A leucine flanked by glycines, in a loop made almost entirely of nonpolar residues, marked the binding site on this DUF2846 domain-containing protein from Pseudomonadota. A second loop and the target's hydrophobic N-terminal segment completed the surface. All structures and outcomes described here were computed rather than measured, and real binding may differ.

The target sequence was: MIKLSRVLIAASAAALLATGCASGPEFKDVASSIPTIKESQGRIYFYRSNSLIGAALQPDINLNDQAVGKSKPGGFFYVDEPAGDYVVSTTTETKKTLSFKLEAGETKYVKTSVGLGLLVGRIIPSLESSEVANKDLEGLHYIGTPTTAASK

The starting design, a minibinder of 94 residues, was: GLEKEAKELAQRLFNFFQELYKAFLKFKKEGGSKKELKRAVKKLFKKNPEFVKDAKEVIKEFKEQLNKEDLEDFDKYFDEKDLDEVVEEVLKEQ

Predicted structure:
């Protein structure tokens, strides 16, 4: 019924309204409502493209062994953390890790991407520059837990 | 609906990528000729006739899922001419 080219195009377009894909407000619509980072903290964005490829893989994203959200196609969220050293991990058939230092006032951007594997595939965290990440975030949907300020 | 069909097709495509990736890794580990890799790719397309018409786009998308090292290795052993030959052979045998 649906041509393969339509699937590949839809994976890069806003046709992702299915169960398990991100459906919150778009980044552009909430960006001005995102609070300024507190003086002693940094911010870590987590996001994933809206591609349908590997869409069934939606593991938890762990930060220093604490689940902070899920890798969902087309979704983004952020956490504010004290300055320090951090390890992001995601687990599917293998555990993938990403280590970095977060400075006060700094924003880090962690992209989670589908990777090929021997069984079900992998979700792989990587750091992106703010320039690349801000373009990637266009059209992605917020999947974080609303705060009182964000729900205004 | 069309969303469900798109998700199911995307899943079958991802499964195809996983099988191709496994065949490629096995080929790299065991060492082999381009003919052996071509034969494995041909077998995979024969099992998945829905992807044959769009084989160039399928392989392009597969390559986008590879890290830099695996992409360089894959291109060394399997190029666009190899794909054209595989597709031609699969179509002859249908």
């Amino acid at each position: 019924m649906i041509k393969l080219s339509r699937v590949l195009i839809a994976a890069s377009a806003a046709a992702l309204l299915a169960t398990g894909c991100a459906s919150g407000p778009e980044f552009k619509d909430v960006a001005s409502s995102i609070p300024t980072i507190k003086e002693s903290q940094g911010r870590i964005y987590f996001y994933r493209s809206n591609s349908l490829i590997g869409a069934a893989l939606q593991p938890d994203i762990n930060l220093n062994d604490q689940a902070v959200g899920k890798s969902k196609p087309g979704g983004f969220f952020y956490v504010d953390e004290p300055a320090g050293d951090y390890v992001v991990s995601t687990t599917t058939e293998t555990k993938k890790t990403l280590s970095f230092k977060l400075e006060a006032g700094e924003t880090k951007y962690v992209k989670t991407s589908v990777g090929l594997g021997l069984l079900v595939g992998r979700i792989i965290p990587s750091l992106e520059s703010s320039e690349v990440a801000n373009k990637d975030l266009e059209g992605l949907h917020y999947i974080g837990t609303p705060t009182t300020a964000a729900s205004k | 609906g069309l969303e469900k069909e798109a998700k199911e097709l995307a899943q079958r495509l991802f499964n195809f990528f996983q099988e191709l990736y496994k065949a490629f890794l096995k080929f790299k580990k065991e060492g082999g000729s381009k003919k052996e890799l071509k034969r494995a790719v041909k077998k995979l397309f024969k099992k998945n006739p829905e992807f044959v018409k769009d084989a160039k786009e399928v392989i392009k998308e597969f390559k986008e899922q590879l890290n830099k090292e695996d992409l360089e290795d894959f291109d060394k052993y399997f190029d666009e001419k190899d794909l054209d030959e595989v597709v031609e052979e699969v179509l002859k045998e249908q």

That leucine was target Leu116. Binder helix 1 ran from the target's N-terminal segment past Ile53 to the Leu116 loop, with helix 3 alongside. Each mutant was made from, and compared with, the best design so far, called the reference.

Mutating binder glutamine 18 to threonine and aspartate 54 to tyrosine made the design rank far worse. Gln18, in helix 1, had rested on target Leu116 and Gly117 and hydrogen-bonded to the backbone of Gly117 and Leu119. The shorter Thr18 made neither bond. Tyr54, in a binder loop, kept the contact with target Leu4 and added Ser5, while some packing elsewhere fell away. The lost bonds were a plausible cause, although the mutations were not tested separately.

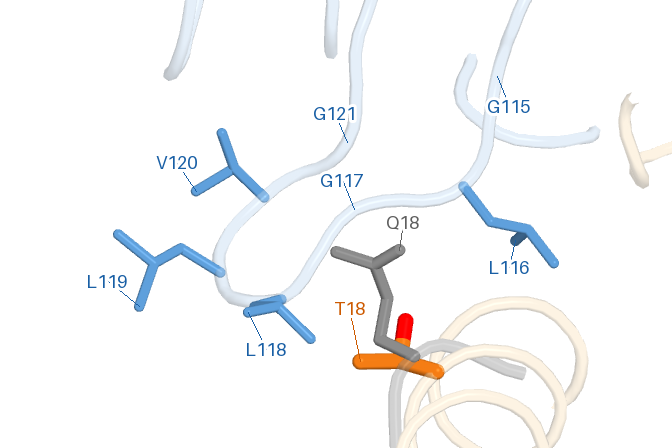
Binder glutamine 18 (old side chain, gray) to threonine (new, orange), beside target residues Gly115 to Gly121 (blue). Only one of the repeated predictions is pictured each time, with dashes for its possible hydrogen bonds; the text goes by what most predictions agree on, which may be fewer bonds.

With glutamate 3 to aspartate and alanine 10 to glutamate, both in helix 1, predicted affinity was much lower. Binder Glu3 had lain against target Leu17, and binder Ala10 against target Leu52. The mutant could not be placed reliably, so its contacts were unknown. A larger, charged side chain may have suited the nonpolar Leu52 poorly.

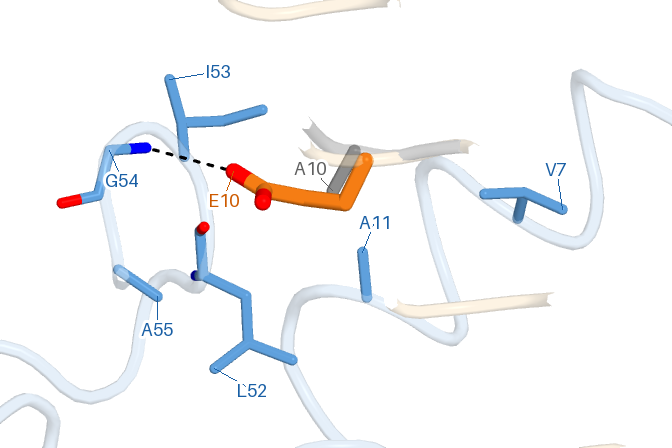
Binder alanine 10 to glutamate, near target Val7, Leu52 and Ile53.

The mutant carrying phenylalanine 17 to leucine and glutamine 18 to asparagine was predicted to bind better. In helix 1, Phe17 had pressed against target Ile53 and Leu116, whereas Leu17 only grazed Leu116. Asn18 gave up the glutamine's packing but, unlike threonine, kept a hydrogen bond to the backbone of target Gly117. An amide thus seemed to suit this loop, though the thinner contacts did not explain the gain. Both mutations were carried forward in the new reference.

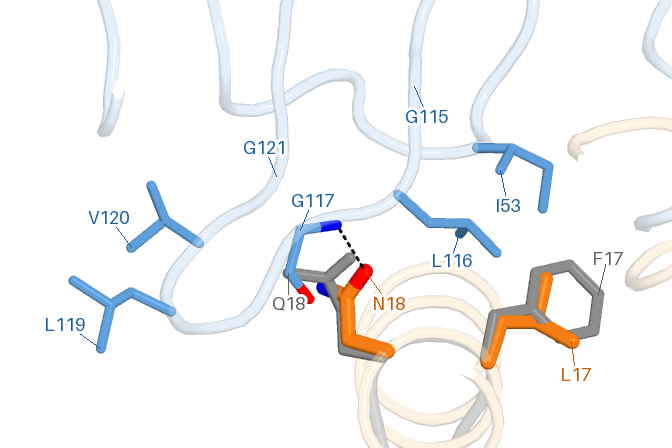
Binder phenylalanine 17 to leucine and glutamine 18 to asparagine, with target Ile53, Leu116 and Gly117.

Changing phenylalanine 14 to leucine and glutamate 57 to glycine made the modelled interaction far weaker. Phe14, in helix 1, had spanned target Ile53, Gly54, Leu57, Val114, Leu116 and Gly121, while Glu57, in helix 3, had only brushed target Leu8. No dependable arrangement of the complex emerged. Removing the ring may have undone central packing, and the flexible glycine may have destabilized helix 3.

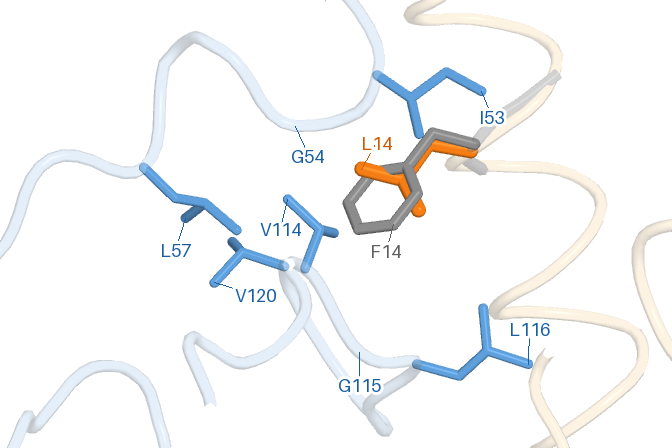
Binder phenylalanine 14 to leucine, among target Ile53, Leu57, Val114 and Leu116.

Glutamate 61 to tryptophan, a single mutation in helix 3, ranked worse. Glu61 had leaned on target Leu8, and Trp61 kept that contact while also reaching target Ile53. The contacts did not account for the decline, but the result showed that extra hydrophobic contact need not improve a design.

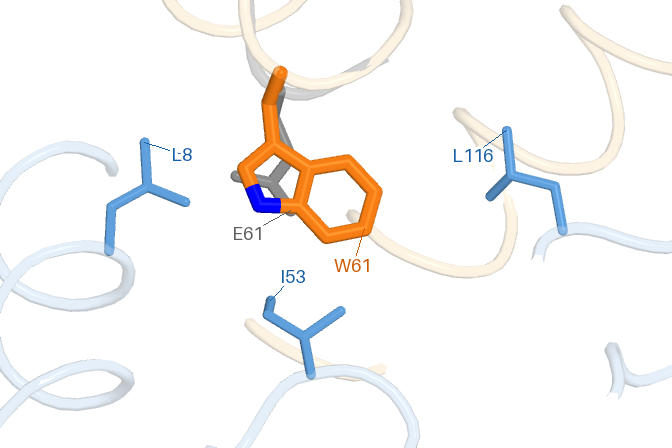
Binder glutamate 61 to tryptophan, with target Leu8, Ile53 and Leu116.

When glutamate 5 to arginine was combined with glutamate 61 to proline, predicted affinity was lower. Glu5, early in helix 1, had skimmed target Met1 and Ile2, and Glu61 had met target Leu8. Neither replacement held a consistent contact, and binder Leu9 lost its hold on target Ile2. Proline lacks the backbone hydrogen that a helix uses for bonding, so it may have distorted helix 3.

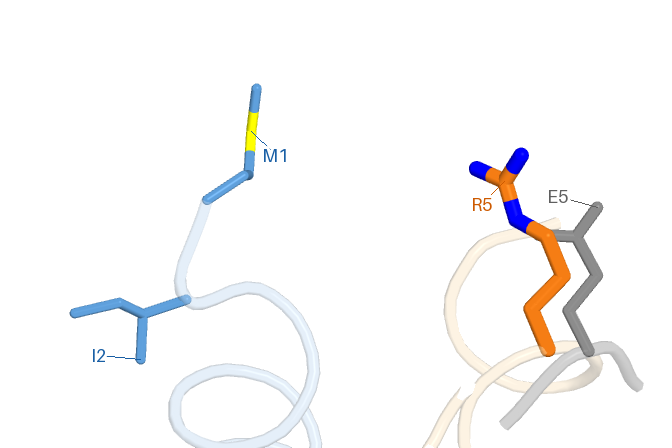
Binder glutamate 5 to arginine, beside target Met1 and Ile2.

Phenylalanine 14 to glutamine left the ranking about the same. The ring's close packing gave way to light contact with target Ile53, Gly54, Val114 to Leu116, and Val120. Meanwhile, binder Asn18 settled against target Gly117 and gained a hydrogen bond to the backbone of Val120, and binder Gln65 reached target Val114. These gains may have offset the loss of the ring. The reference kept Phe14.

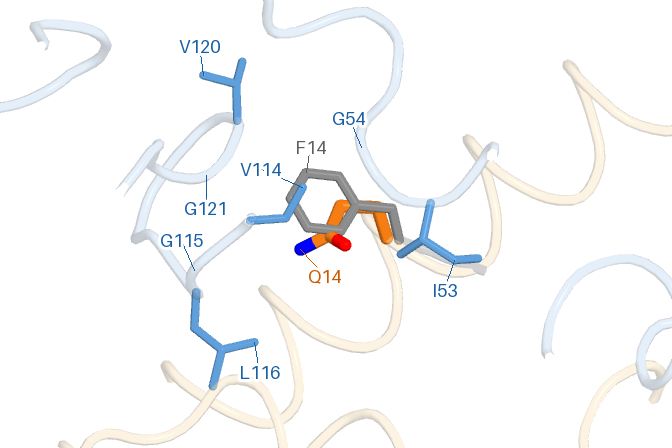
Binder phenylalanine 14 to glutamine, among target Ile53, Val114, Leu116 and Val120.

A mutant with alanine 6 to phenylalanine and glutamate 57 to phenylalanine was predicted to bind worse. Both original residues had made only glancing contact. Phe6, in helix 1, now lay against target Ile2, Val7 and Ala10, and Phe57 against target Leu4 and Leu8, but binder Leu9 lost target Ile2. The added bulk may have disturbed the fit of the target's N-terminal segment.

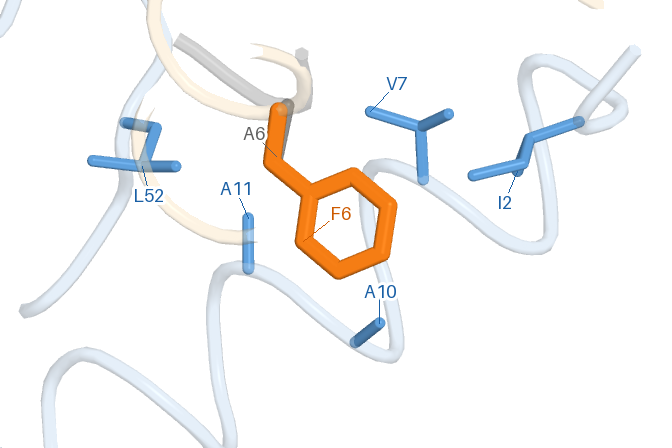
Binder alanine 6 to phenylalanine, with target Ile2, Val7, Ala10 and Leu52.

After alanine 6 to glutamine, predicted affinity was essentially unchanged. Binder Ala6 had lightly touched target Ile2, Val7 and Leu52, whereas Gln6 made firmer contact with Ile2 alone. The position appeared to accept a longer polar side chain without benefit, and the mutation was not retained.

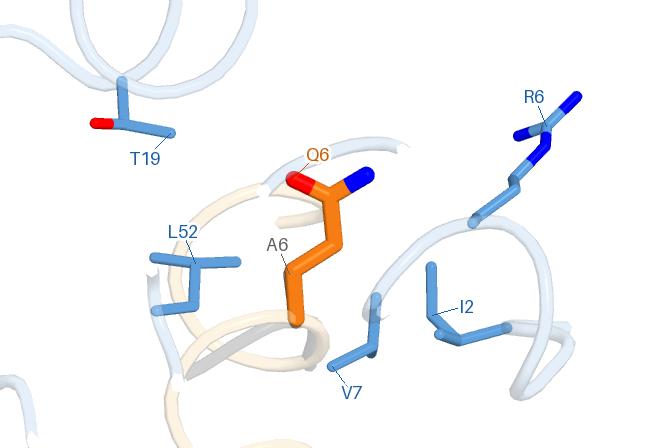
Binder alanine 6 to glutamine, near target Ile2, Val7 and Leu52.

With glutamine 65 to leucine, in helix 3, the modelled interaction got stronger. Both side chains rested on target Leu116, so the partner stayed the same while the chemistry changed. Leucine probably matched that nonpolar surface better, since it has no amide to shield from water. This gain belonged to a single mutation, and Leu65 joined Leu17 and Asn18 in the reference.

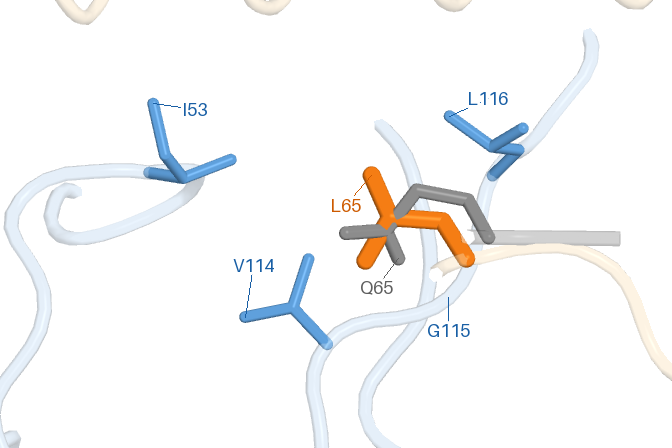
Binder glutamine 65 to leucine, with target Ile53, Val114 and Leu116.

Leucine 2 to glutamate together with leucine 17 to asparagine ranked worse. At the start of helix 1, Leu2 had covered target Ile2, but Glu2 found no lasting partner. Asn17, like Leu17, scarcely met target Leu116. Binder Leu66 gained contact with that leucine, while binder Leu9, Leu13 and Phe51 lost target Ile2, Leu8 and Leu4, respectively. Either polar substitution could have loosened the packing around the target's N-terminal segment.

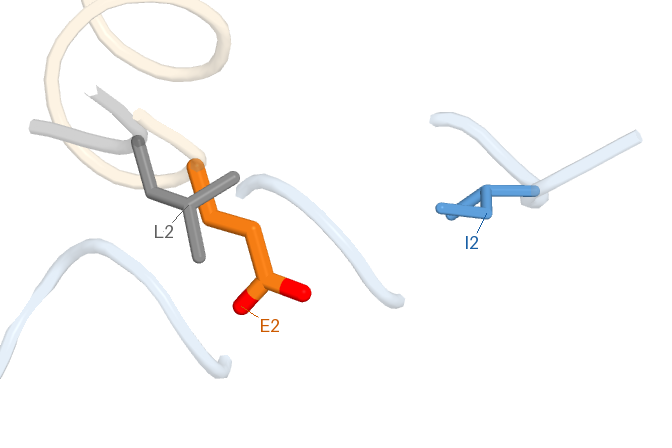
Binder leucine 2 to glutamate, beside target Ile2.

Pairing lysine 22 to aspartate with glutamate 61 to tryptophan gave a much lower predicted affinity. Asp22, in helix 1, touched target Leu118 as the lysine had, while Trp61 exchanged target Leu8 for Ile53. Binder Leu65 gained target Val114, but binder Leu2 and Leu9 both parted from target Ile2. Tryptophan had already been unfavorable alone, and the larger drop may have reflected the charge reversal or the changed reference.

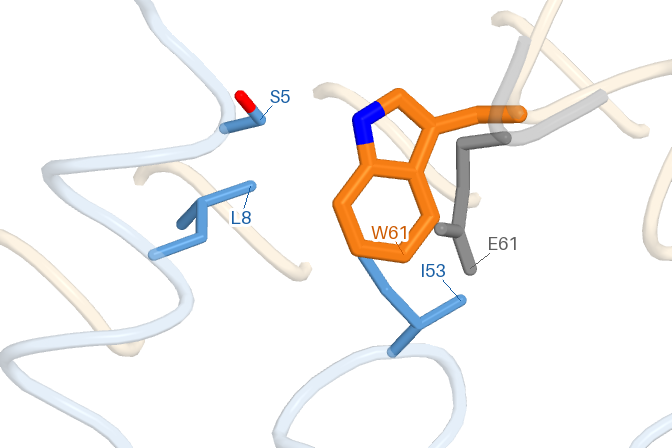
Binder glutamate 61 to tryptophan, with target Ser5, Leu8 and Ile53.

Phenylalanine 14 to leucine, this time alone, was predicted to bind worse. In this reference Phe14 had fitted against target Ile53, Gly54, Leu57, Val114 and Gly121, a region that Leu14 touched only loosely. Binder Leu2 lost target Ile2, although binder Glu5 gained contact with target Met1 and a hydrogen bond to the Ile2 backbone, and binder Asn18 closed on target Gly117. Glutamine had been tolerated here, so hydrophobicity alone could not explain the result. Leucine perhaps sacrificed the ring's packing with less compensation nearby.

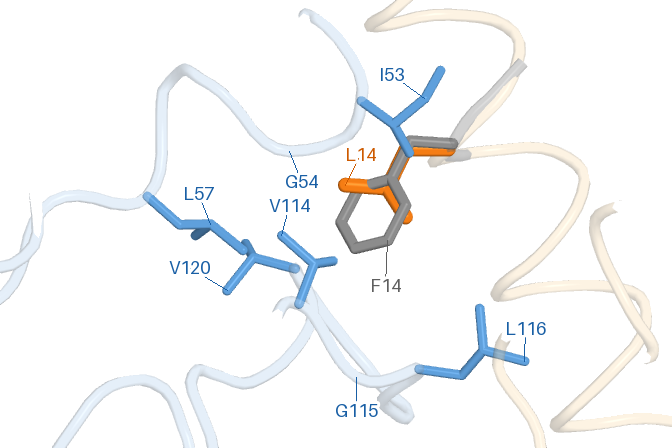
Binder phenylalanine 14 to leucine, near target Ile53, Gly54, Leu57 and Val120.

Glutamate 5 to serine plus lysine 7 to arginine, both in helix 1, ranked level with the reference. Ser5 had a lighter contact with target Ile2 than Glu5 had. Arg7 grazed target Thr19 and Leu52, much as Lys7 had grazed Ala18 and Leu52. Both positions seemed peripheral, and neither mutation was kept.

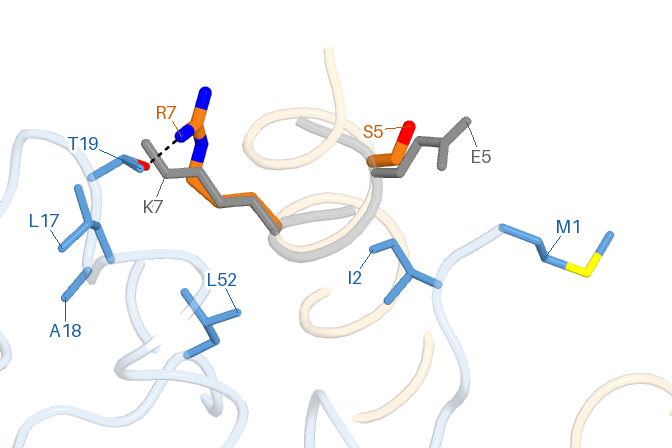
Binder glutamate 5 to serine and lysine 7 to arginine, with target Ile2, Ala18, Thr19 and Leu52.

Mutating glutamate 3 to isoleucine and glutamate 57 to lysine left the modelled interaction about as strong as before. Binder position 3 traded a faint contact with target Leu17 for one with Ala15. Lys57 lay against target Ser5, whereas Glu57 had brushed Leu8. These exchanges at the rim apparently mattered little, and the reference stood.

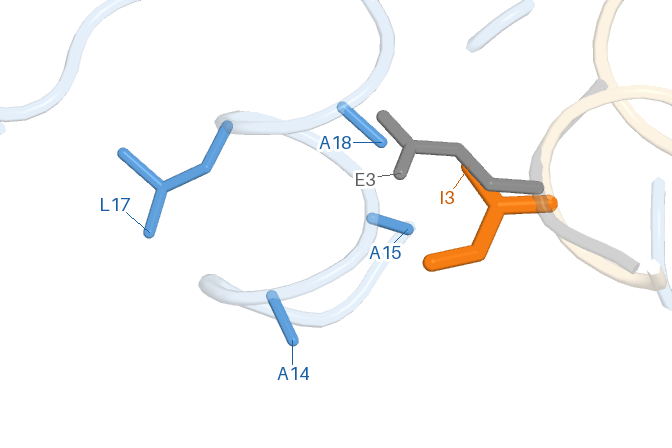
Binder glutamate 3 to isoleucine, near target Ala14, Ala15, Leu17 and Ala18.

The best design overall carried phenylalanine 17 to leucine, glutamine 18 to asparagine and glutamine 65 to leucine. It ranked far better than the starting design, and its interface was predicted with confidence.

Its sequence was: GLEKEAKELAQRLFNFLNELYKAFLKFKKEGGSKKELKRAVKKLFKKNPEFVKDAKEVIKEFKELLNKEDLEDFDKYFDEKDLDEVVEEVLKEQ

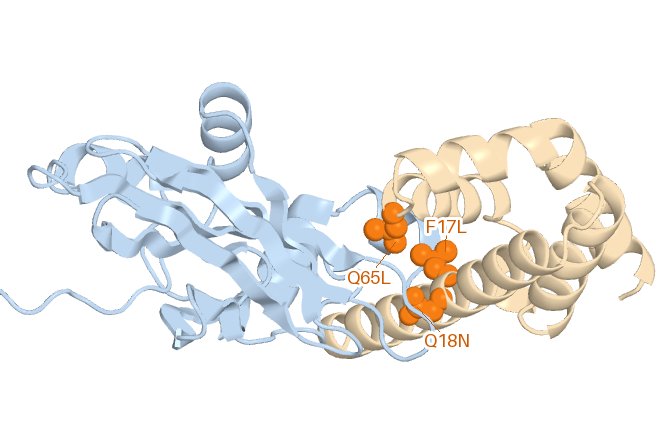
The whole final complex, with the target pale blue, the binder pale orange and the side chains that differ from the start as orange spheres.

For this target, the predictions favored a largely hydrophobic binder face with an amide placed to bond to loop backbone. Binder Tyr21, Phe62 and Leu65 gathered around target Leu116, with leucine preferred to glutamine at position 65. Binder Asn18, favored together with Leu17, supplied the hydrogen bond to target Gly117. Binder Phe14 bridged the target's Ile53 loop and Val114, and glutamine could stand in for it where leucine fell short. Binder Leu2, Leu9, Leu13 and Phe51 gave the target's N-terminal segment nonpolar partners, while the small binder Ala10 met target Leu52.

The predictions disfavored leucine at binder position 14 and tryptophan at 61. On the less certain evidence of paired mutations, they also argued against threonine at 18, acidic residues at 2, 10 and 22, asparagine at 17, glycine or proline within helix 3, and added aromatic bulk at 6, 54 and 57.